Researcher: The target is glutamyl-tRNA amidotransferase from Actinomycetota.

Target sequence: MSQTDGTLKERLAADLRSSMLARDKVRLGAVRMLTASVKNREVELRHPLSDEEFVEVATREVKRRREAIEAYEKAGREDRAELEREEQRILEAYVPPGLTDDEVAALIEEAIAATGATGPGEVGKVMSSVMSKAKGRADGRQVQAAVRARLGG

Starting minibinder: SRRDLIREYARDVGFDYRRIAFYYEFDGRRRVDDGEDPDEDRRRNRRNLRLYGLFFLEDLIDYARSL

The two are predicted to dock like this:
């Protein structure tokens, strides 16, 4: 067991250093931006991040790339979309793997049972419950489509 | 040269700084859609961008020292 190698923040610092030495521009850009986002969050919270808080920041950074990819694809800017995809892949090493379709379906059924939702007017409260339990491990757009299908929307 | 390497790194940092403004455009739309005050959103974005600038400068200095 390595306590100093065990924190995601410490791993990020090592990855930043190794990216500089390797002169790997795309990896360096991704980890530099994650490093700054972590520091920004630490200022906001006024304490060093736990691994759980780190994962929340990294998950948001992954979603930022996903949103940029969609925008660039719509605009026909495939060169920019590919940069964002490459950065997304690098950042995904800092977050847990995504939930399977079966795991998402199970969360949706739990949320429907817990909220009592019966129709499409209640998608929002089901979404809130599912996304809270998914902890950033599921695509909200895909989950929303599945919730709407389940509730008749 | 060392100067060329630092200059190249600074350009990359500048590119990343401009990308953050792009990402905050997406975040701002989501927060306003969720009912957040647009004035509070603008203040938060300005504070965040200033902090990113400071952290990127720190990163550039660390890079220069590593050479």
């Amino acid at each position: 067991m390595s306590q100093t190698d065990g924190t995601l923040k410490e791993r990020l610092a090592a990855d930043l250093r190794s990216s500089m030495l390797a002169r790997d521009k795309v990896r360096l850009g991704a980890v530099r931006m994650l490093t700054a986002s972590v520091k920004n969050r630490e200022v906001e919270l006024r304490h060093p991040l736990s691994d759980e808080e780190f994962v929340e920041v990294a998950t948001r950074e992954v979603k930022r790339r996903r949103e940029a990819i969609e925008a660039y694809e719509k605009a026909g800017r495939e060169d920019r979309a590919e940069l964002e995809r490459e950065e997304q892949r690098i950042l995904e090493a800092y977050v847990p793997p995504g939930l399977t379709d079966d795991e998402v379906a199970a969360l949706i059924e739990e949320a429907i049972a817990a909220t009592g939702a019966t129709g499409p007017g209640e998608v929002g409260k089901v979404m809130s419950s599912v996304m809270s339990k998914a902890k950033g491990r599921a695509d909200g757009r895909q989950v929303q489509a599945a919730v709407r299908a389940r509730l008749g929307g | 040269s060392r100067r060329d390497l630092i200059r190249e790194y600074a350009r990359d940092v500048g590119f990343d700084y401009r990308r953050i403004a792009f990402y905050y455009e997406f975040d701002g739309r989501r927060r306003v859609d969720d009912g957040e005050d647009p004035d509070e959103d603008r203040r938060r974005n300005r504070r965040n961008l200033r902090l990113y600038g400071l952290f990127f400068l720190e990163d550039l200095i660390d890079y220069a020292r590593s050479l």

Modeller: Every structure and outcome here comes from a structure prediction model, and none from a binding measurement.

Researcher: In the first round, does F26K+Y52L in the binder give the target a stronger partner than the starting design?

Modeller: No, a far weaker one is predicted. Binder F26, on helix 1, originally rests against target A71, while binder Y52, on helix 2, covers target A36, S37 and N40 and hydrogen bonds to S37. The variant cannot be placed reliably, so its contacts are unknown and either replacement could be responsible. The starting design remains the template, the best design so far, on which each round builds.

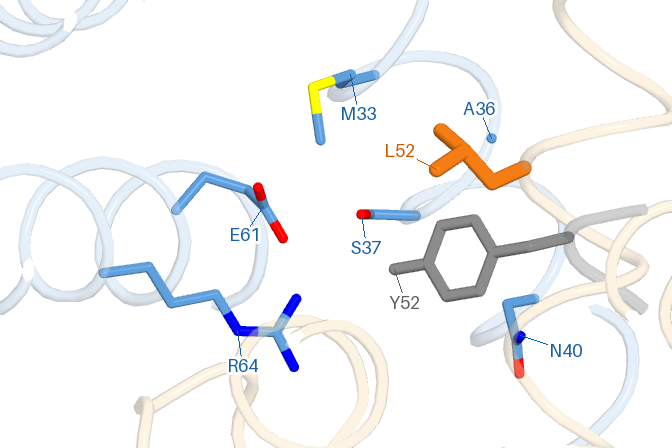
Y52L is overlaid on the earlier design's pose, with the old side chain gray, the new one orange and target residues, including A36, S37 and N40, blue. Only one of the repeated predictions is pictured each time, with dashes for its possible hydrogen bonds; the discussion ignores those that don't recur across predictions.

Researcher: What happens to binding when the binder carries N48S+F56L?

Modeller: Predicted binding stays about level, so the template is unchanged. On helix 2, serine 48 keeps the backbone hydrogen bond to target N40 but loses the asparagine's packing there. Leucine 56 still touches target R32, though no longer A36, and binder Y9 gains packing against R32. These smaller side chains appear tolerable together.

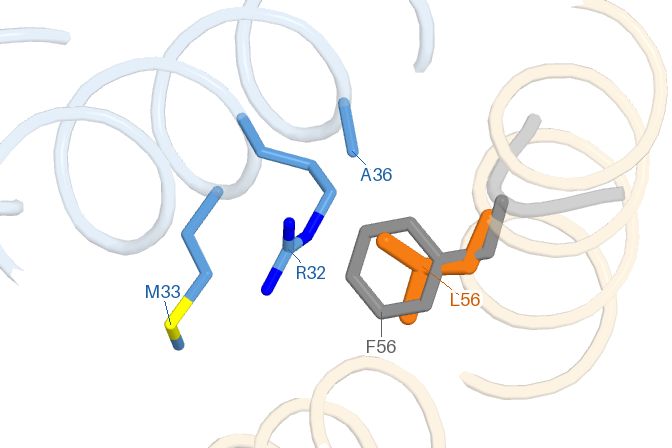
F56L is shown with target R32, M33 and A36.

Researcher: Is the Y52E variant predicted to bind more strongly?

Modeller: No, it appears to bind far more weakly and is set aside. The ring that lies over target A36, S37 and N40 is gone, and no dependable pose emerges. A charged glutamate is probably a poor cover for this small, uncharged patch.

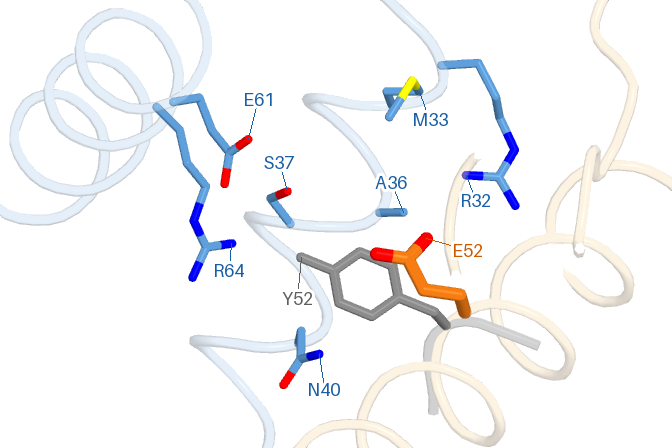
Y52E is shown among target residues including A36, S37, N40 and E61.

Researcher: Does Y24F help or hurt?

Modeller: It hurts badly in the prediction, so the tyrosine stays. Binder Y24, on helix 1, only grazes target R64, yet removing its hydroxyl leaves the binder with no convincing placement. A polar role for the hydroxyl is possible, but that faint contact doesn't explain so large an effect.

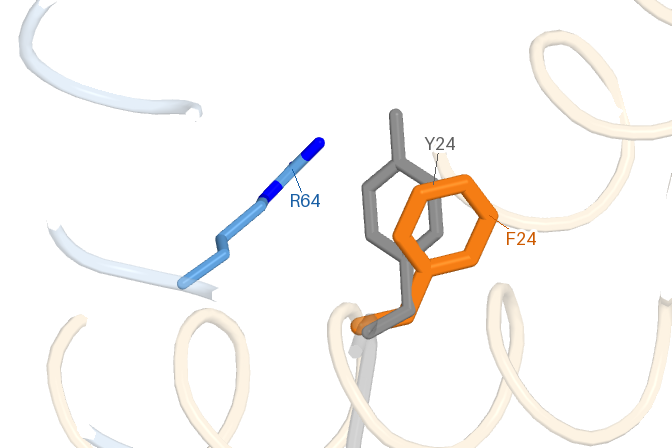
Y24F is shown beside target R64.

Researcher: Should F26I be avoided?

Modeller: No, it boosts predicted binding and enters the template. Where phenylalanine touches target A71, isoleucine sits against target E67 and A68, about a helical turn earlier, and binder Y23 now reaches A68 too. The compact, branched side chain may let helix 1 nest more closely against this target helix.

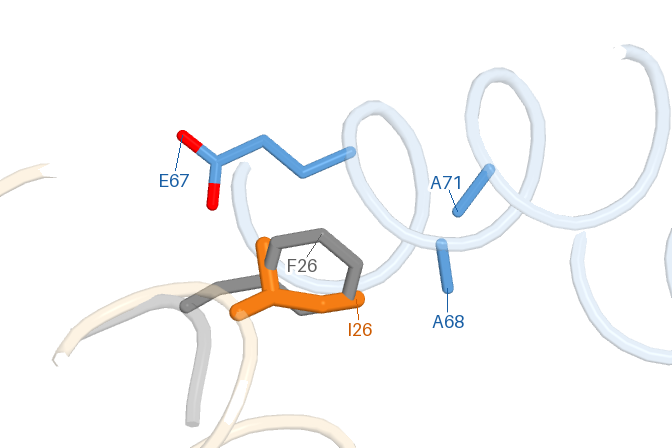
F26I is shown with target E67, A68 and A71.

Researcher: Which better describes R19W+I20V, a stronger binder than the template or a weaker one?

Modeller: A much weaker one, as modelled, and it is dropped. On helix 1, binder R19 forms salt bridges with target E84 and E87, and both it and binder I20 lean on target M33. The variant has no trustworthy pose. Tryptophan removes the positive charge and valine shortens a hydrophobic side chain, and either could matter.

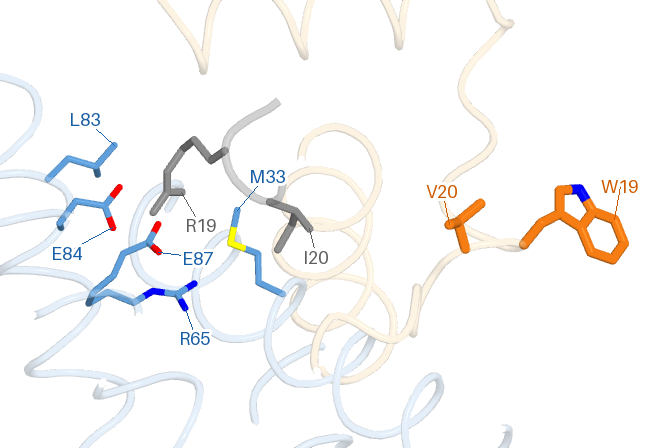
R19W+I20V is overlaid on the earlier design's pose, near target M33, E84 and E87.

Researcher: Does I20F+Y52W give the target a stronger partner?

Modeller: No, the computed partner is far weaker, and the template stands. Phenylalanine 20 still meets target M33, but tryptophan 52 keeps only target A36 and loses the hydrogen bond to S37. Binder Y24 gains a hydrogen bond to target N40, while binder F22 loses its packing with target Y72, and binder Y23 with target A68 and E84. The added bulk may disturb the seating of helix 1.

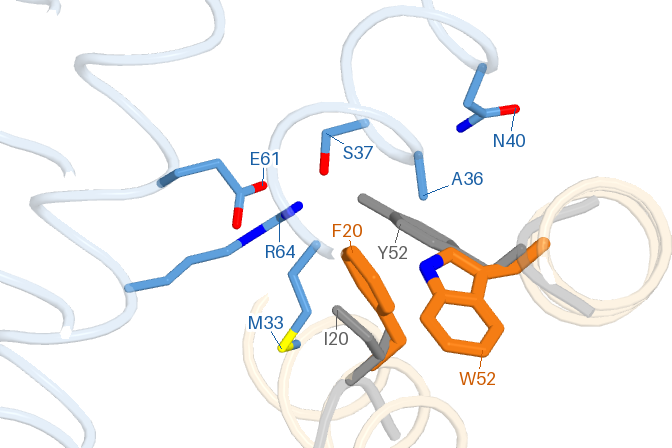
I20F+Y52W is shown with target residues including M33, A36, S37 and N40.

Researcher: What happens to binding with E8W+F55R?

Modeller: It is expected to deteriorate sharply, so neither is kept. On helix 1, binder position 8 trades its salt bridge with target K25 for packing against target R23 and L28. On helix 2, arginine 55 retains the phenylalanine's contacts with target A36, K39 and N40 and adds a hydrogen bond to N40. However, binder D16 loses target R32 and M33, and binder F15 loses target L83. The lost charge pairing may outweigh the gains, though the replacements can't be judged separately.

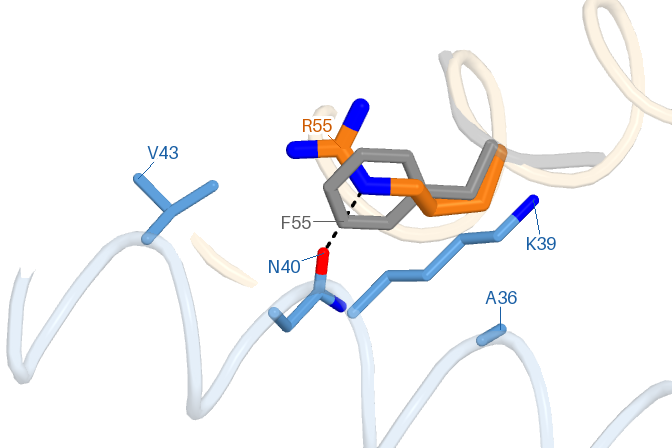
F55R is shown with target A36, K39, N40 and V43.

Researcher: Is F55Y predicted to bind more strongly?

Modeller: No, it appears comparable, and the template keeps F55. Both rings lie across target A36, K39 and N40, which suggests that the ring does the work and the hydroxyl adds little.

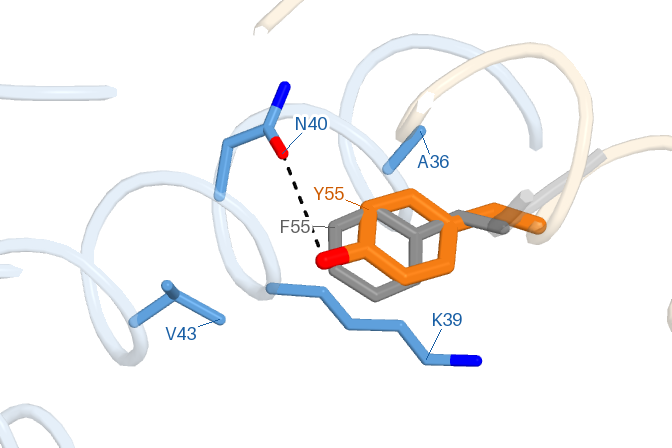
F55Y is shown beside target A36, K39, N40 and V43.

Researcher: Does D34R+D41V help or hurt?

Modeller: It helps predicted binding, and both join F26I in the template. Neither binder position, 34 on helix 1 or 41 on helix 2, makes lasting contact with the target before or after. Elsewhere, binder F22 gains packing with target A71, binder R30 does so with target E67, and binder Y24 hydrogen bonds to target R64. Binder D27 gives up salt bridges to target R60 and R64 but escapes the like charge of E67. Aspartate is a poor helix former, so replacing it may steady the binder, and the pair also makes the net charge more positive. Any such effect is indirect, and neither replacement can take sole credit.

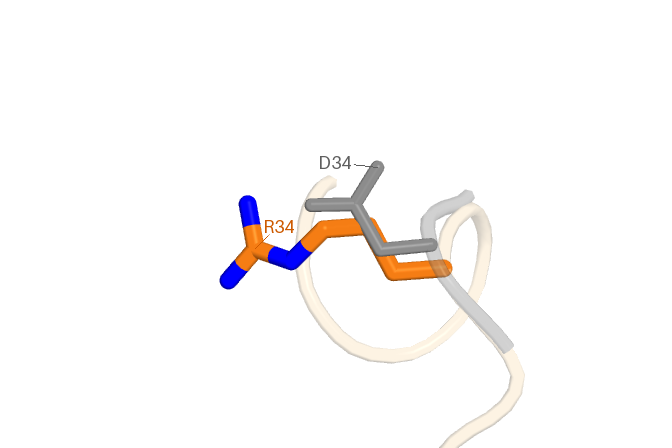
D34R is shown, with no target residue near enough to draw.

Researcher: Should Y23Q+R30P be avoided?

Modeller: Yes, modelled binding drops steeply, and no reliable complex forms. In the template, which stays, Y23 fits among target M33, R64, R65, A68 and E84 and hydrogen bonds to E84, while binder R30 makes a salt bridge with target E67. Glutamine probably cannot fill the ring's space, and proline both removes the charge and risks distorting helix 1.

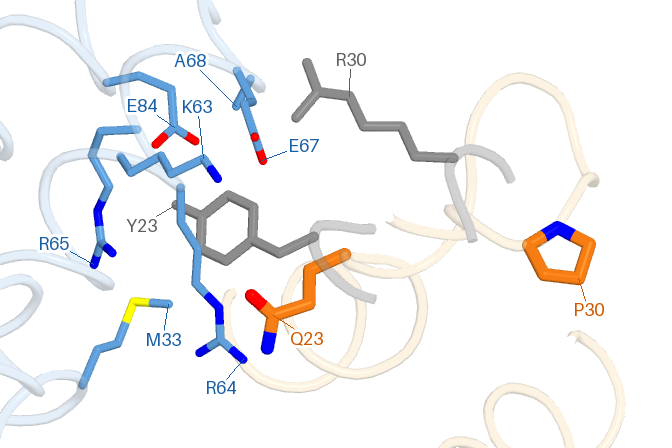
Y23Q+R30P is overlaid on the earlier design's pose, near target M33, R64, R65, E67 and E84.

Researcher: Is F15V+F55M a stronger binder than the template, or a weaker one?

Modeller: A weaker one by prediction, so it goes no further. Binder F15, on helix 1, rests on target R80 and L83, whereas valine holds no consistent contact. Methionine 55 keeps target A36, K39 and N40. Binder F22 also loses target A71, and binder D59 its salt bridge to target R32. Valine's short reach is a plausible cause, but losing the ring at 55 may contribute.

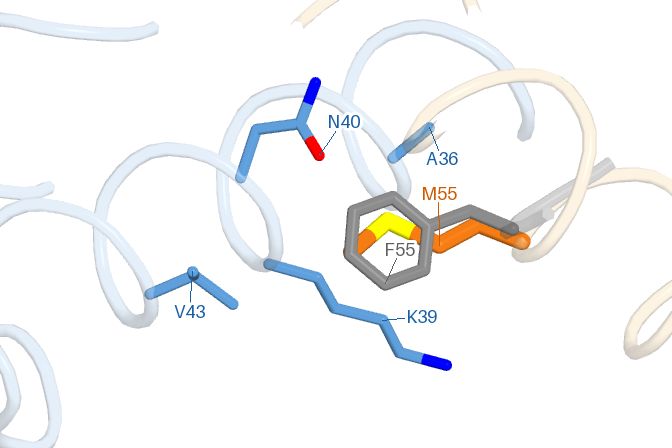
F55M is shown with target A36, K39, N40 and V43.

Researcher: Does F55W+E58W give the target a stronger partner?

Modeller: No, an equivalent one is predicted, and the template holds. Tryptophan 55 lies against target A36, K39 and V43 and hydrogen bonds to N40. Tryptophan 58 forfeits the glutamate's salt bridge to target K39 and finds no steady partner. Packing against target K25 passes from binder E8 to D12. A larger ring seems to fit at 55, although a gain there could be masking a loss at 58.

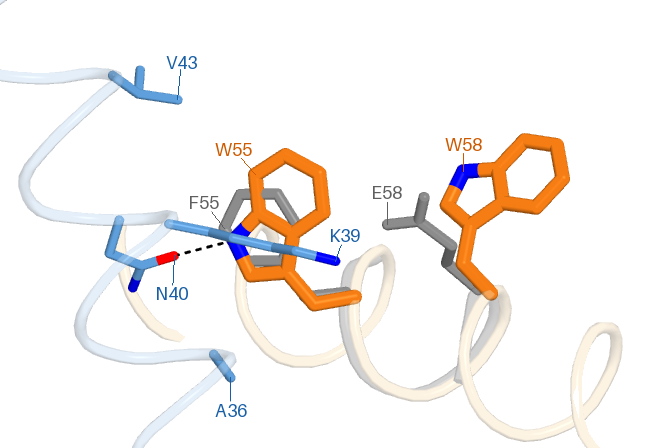
F55W+E58W is shown with target A36, K39, N40 and V43.

Researcher: What happens to binding when the binder carries I26K?

Modeller: It probably deteriorates, according to the model, so isoleucine stays. Lysine loses the packing against target E67 and forms no lasting salt bridge in return. Binder F15, R19 and F22 also lose their packing with target L83, M33 and A71, respectively. Compact hydrophobic contact seems to suit this position better than an opposite charge.

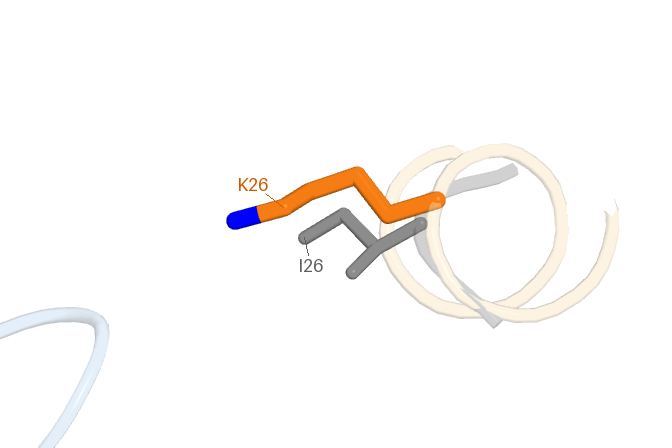
I26K is shown with the old binder overlaid on the new pose and no target residue near enough to draw.

Researcher: Is F55L predicted to bind more strongly?

Modeller: No, it appears far weaker and is not adopted. Leucine keeps target A36 and K39 but exchanges N40 for R32 and T35. Although binder N48 gains a hydrogen bond to target N40, binder E8 and Y9 lose packing with target K25 and L28, and binder D27 nears the like charge of target E67. Given that tyrosine is tolerated, as is tryptophan in its pair, position 55 seems to need a flat aromatic face.

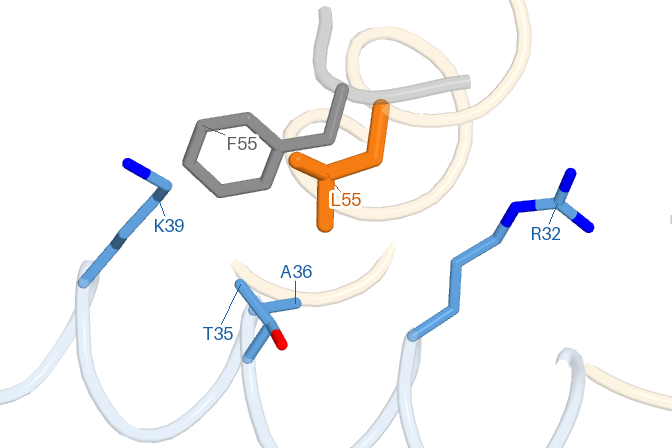
F55L is shown with the old binder overlaid on the new pose, beside target R32, T35, A36 and K39.

Researcher: Does I26H+F56D help or hurt?

Modeller: It hurts predicted binding greatly, and both are discarded. In the template, I26 touches target E67 and F56 covers target R32, M33 and A36, but the variant's placement is too uncertain to read. Burying aspartate against methionine and alanine is likely costly, and the more polar histidine may add to the damage.

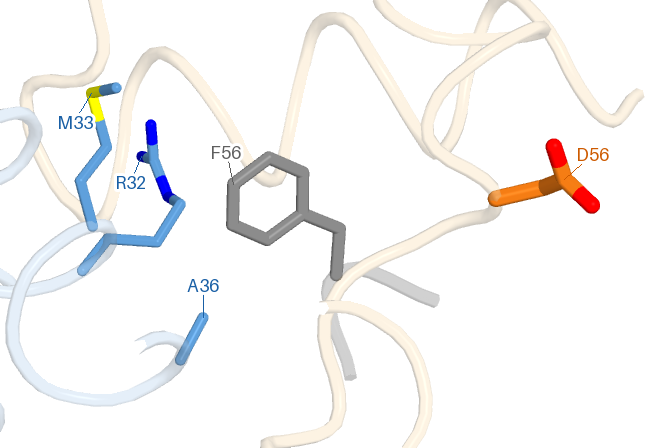
F56D is overlaid on the earlier design's pose, beside target R32, M33 and A36.

Researcher: Should Y52L on its own be avoided?

Modeller: Yes, computed binding falls a long way, so Y52 stays. In this template the tyrosine spans target A36, S37 and N40 and hydrogen bonds to S37 and R64, whereas leucine keeps only A36. Binder Y24, L51 and F56 lose contacts with target R64, N40 and M33, respectively. New contacts from binder Y9 to target M20 and binder R30 to target E70 apparently don't compensate. With glutamate, and tryptophan in its pair, also faring poorly, the site probably favors both the tyrosine's shape and its hydroxyl.

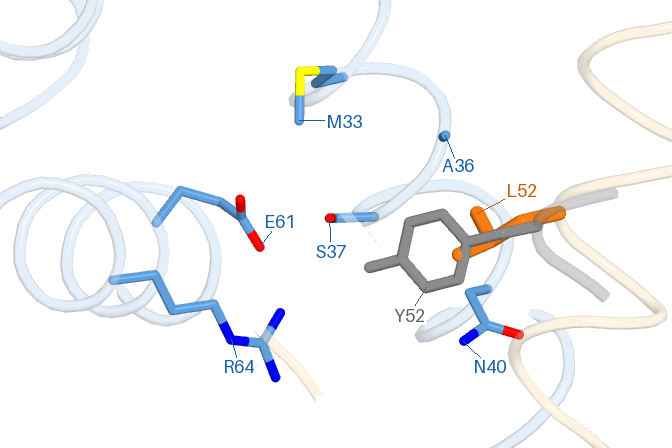
Y52L is shown with target residues including A36, S37, N40 and R64.

Researcher: Which better describes R19K+F56Q, stronger than the template or weaker?

Modeller: Weaker in the prediction, so the template is unchanged. Lysine 19 preserves the packing with target M33 and the salt bridges to E84 and E87. Glutamine 56 lets go of target R32, M33 and A36, and binder F15 loses target R80 and L83. This points toward lost hydrophobic cover at 56, where leucine is tolerated in an earlier pair, but it doesn't prove the lysine harmless.

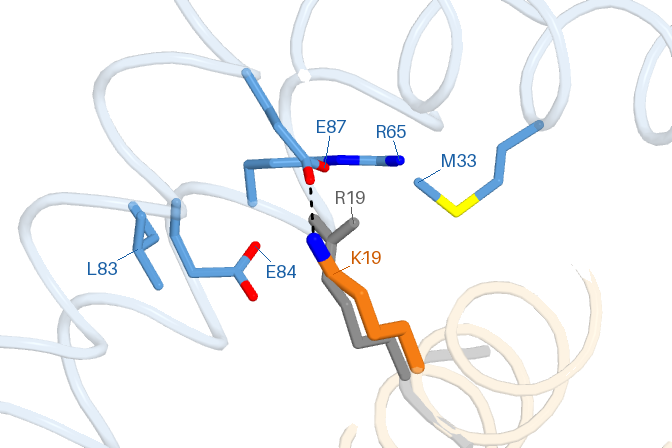
R19K is shown with target M33, R65, L83, E84 and E87.

Researcher: Does Y23R+Y52D give the target a stronger partner?

Modeller: No, a far weaker one is expected, and neither is carried forward. Arginine 23 forms salt bridges with target E84 and E87, but of the tyrosine's broad packing it keeps only target R65, a like charge. Aspartate 52 merely brushes the target, and binder E8, F15 and R19 lose packing as well. The new charge pairs seem a poor exchange for the two rings.

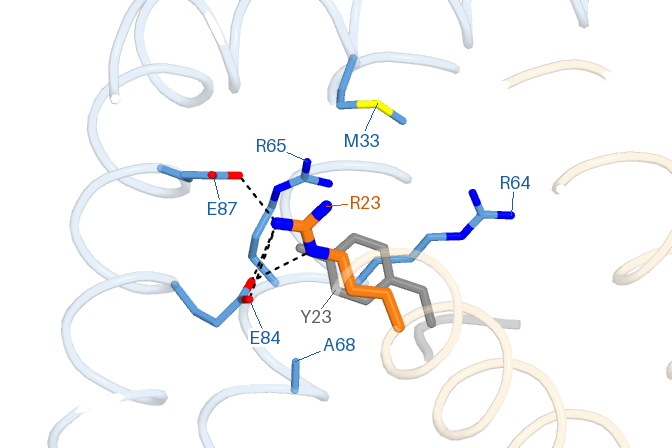
Y23R is shown with target residues including M33, R65, E84 and E87.

Researcher: Which design ranks best overall?

Modeller: The one carrying F26I+D34R+D41V, which is predicted to bind far better than the start and has a confidently modelled interface.

Its sequence: SRRDLIREYARDVGFDYRRIAFYYEIDGRRRVDRGEDPDEVRRRNRRNLRLYGLFFLEDLIDYARSL

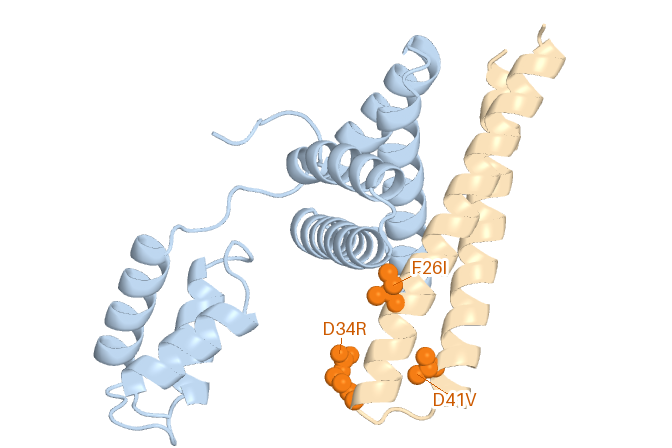
The whole final complex is shown with the target pale blue, the binder pale orange and the side chains of F26I+D34R+D41V as orange spheres.

Researcher: What does this target want from a binder?

Modeller: On binder helix 1, the predictions favor tyrosine at 23, packed among target M33, R64, R65 and A68 and bonded to E84, and tyrosine at 24, with its hydroxyl near target R64. They prefer compact, hydrophobic isoleucine at 26, against target E67. Paired replacements also suggest keeping phenylalanine at 15, isoleucine at 20 and a positive charge at 19 facing target E84 and E87.

On helix 2, they favor tyrosine at 52, bonded to target S37 and R64, an aromatic ring at 55 over target A36, K39 and N40, and probably a hydrophobic side chain at 56. Away from the interface, arginine at 34 with valine at 41 is preferred to the two aspartates.

The predictions argue against leucine or glutamate at 52, leucine at 55, phenylalanine at 24 and lysine at 26. From pairs alone, they also caution against polar residues at 56, proline at 30 and giving up the ring at 23. Although this target surface is rich in charges, they favor keeping well-fitted rings and hydrophobic side chains over trading them for extra charge.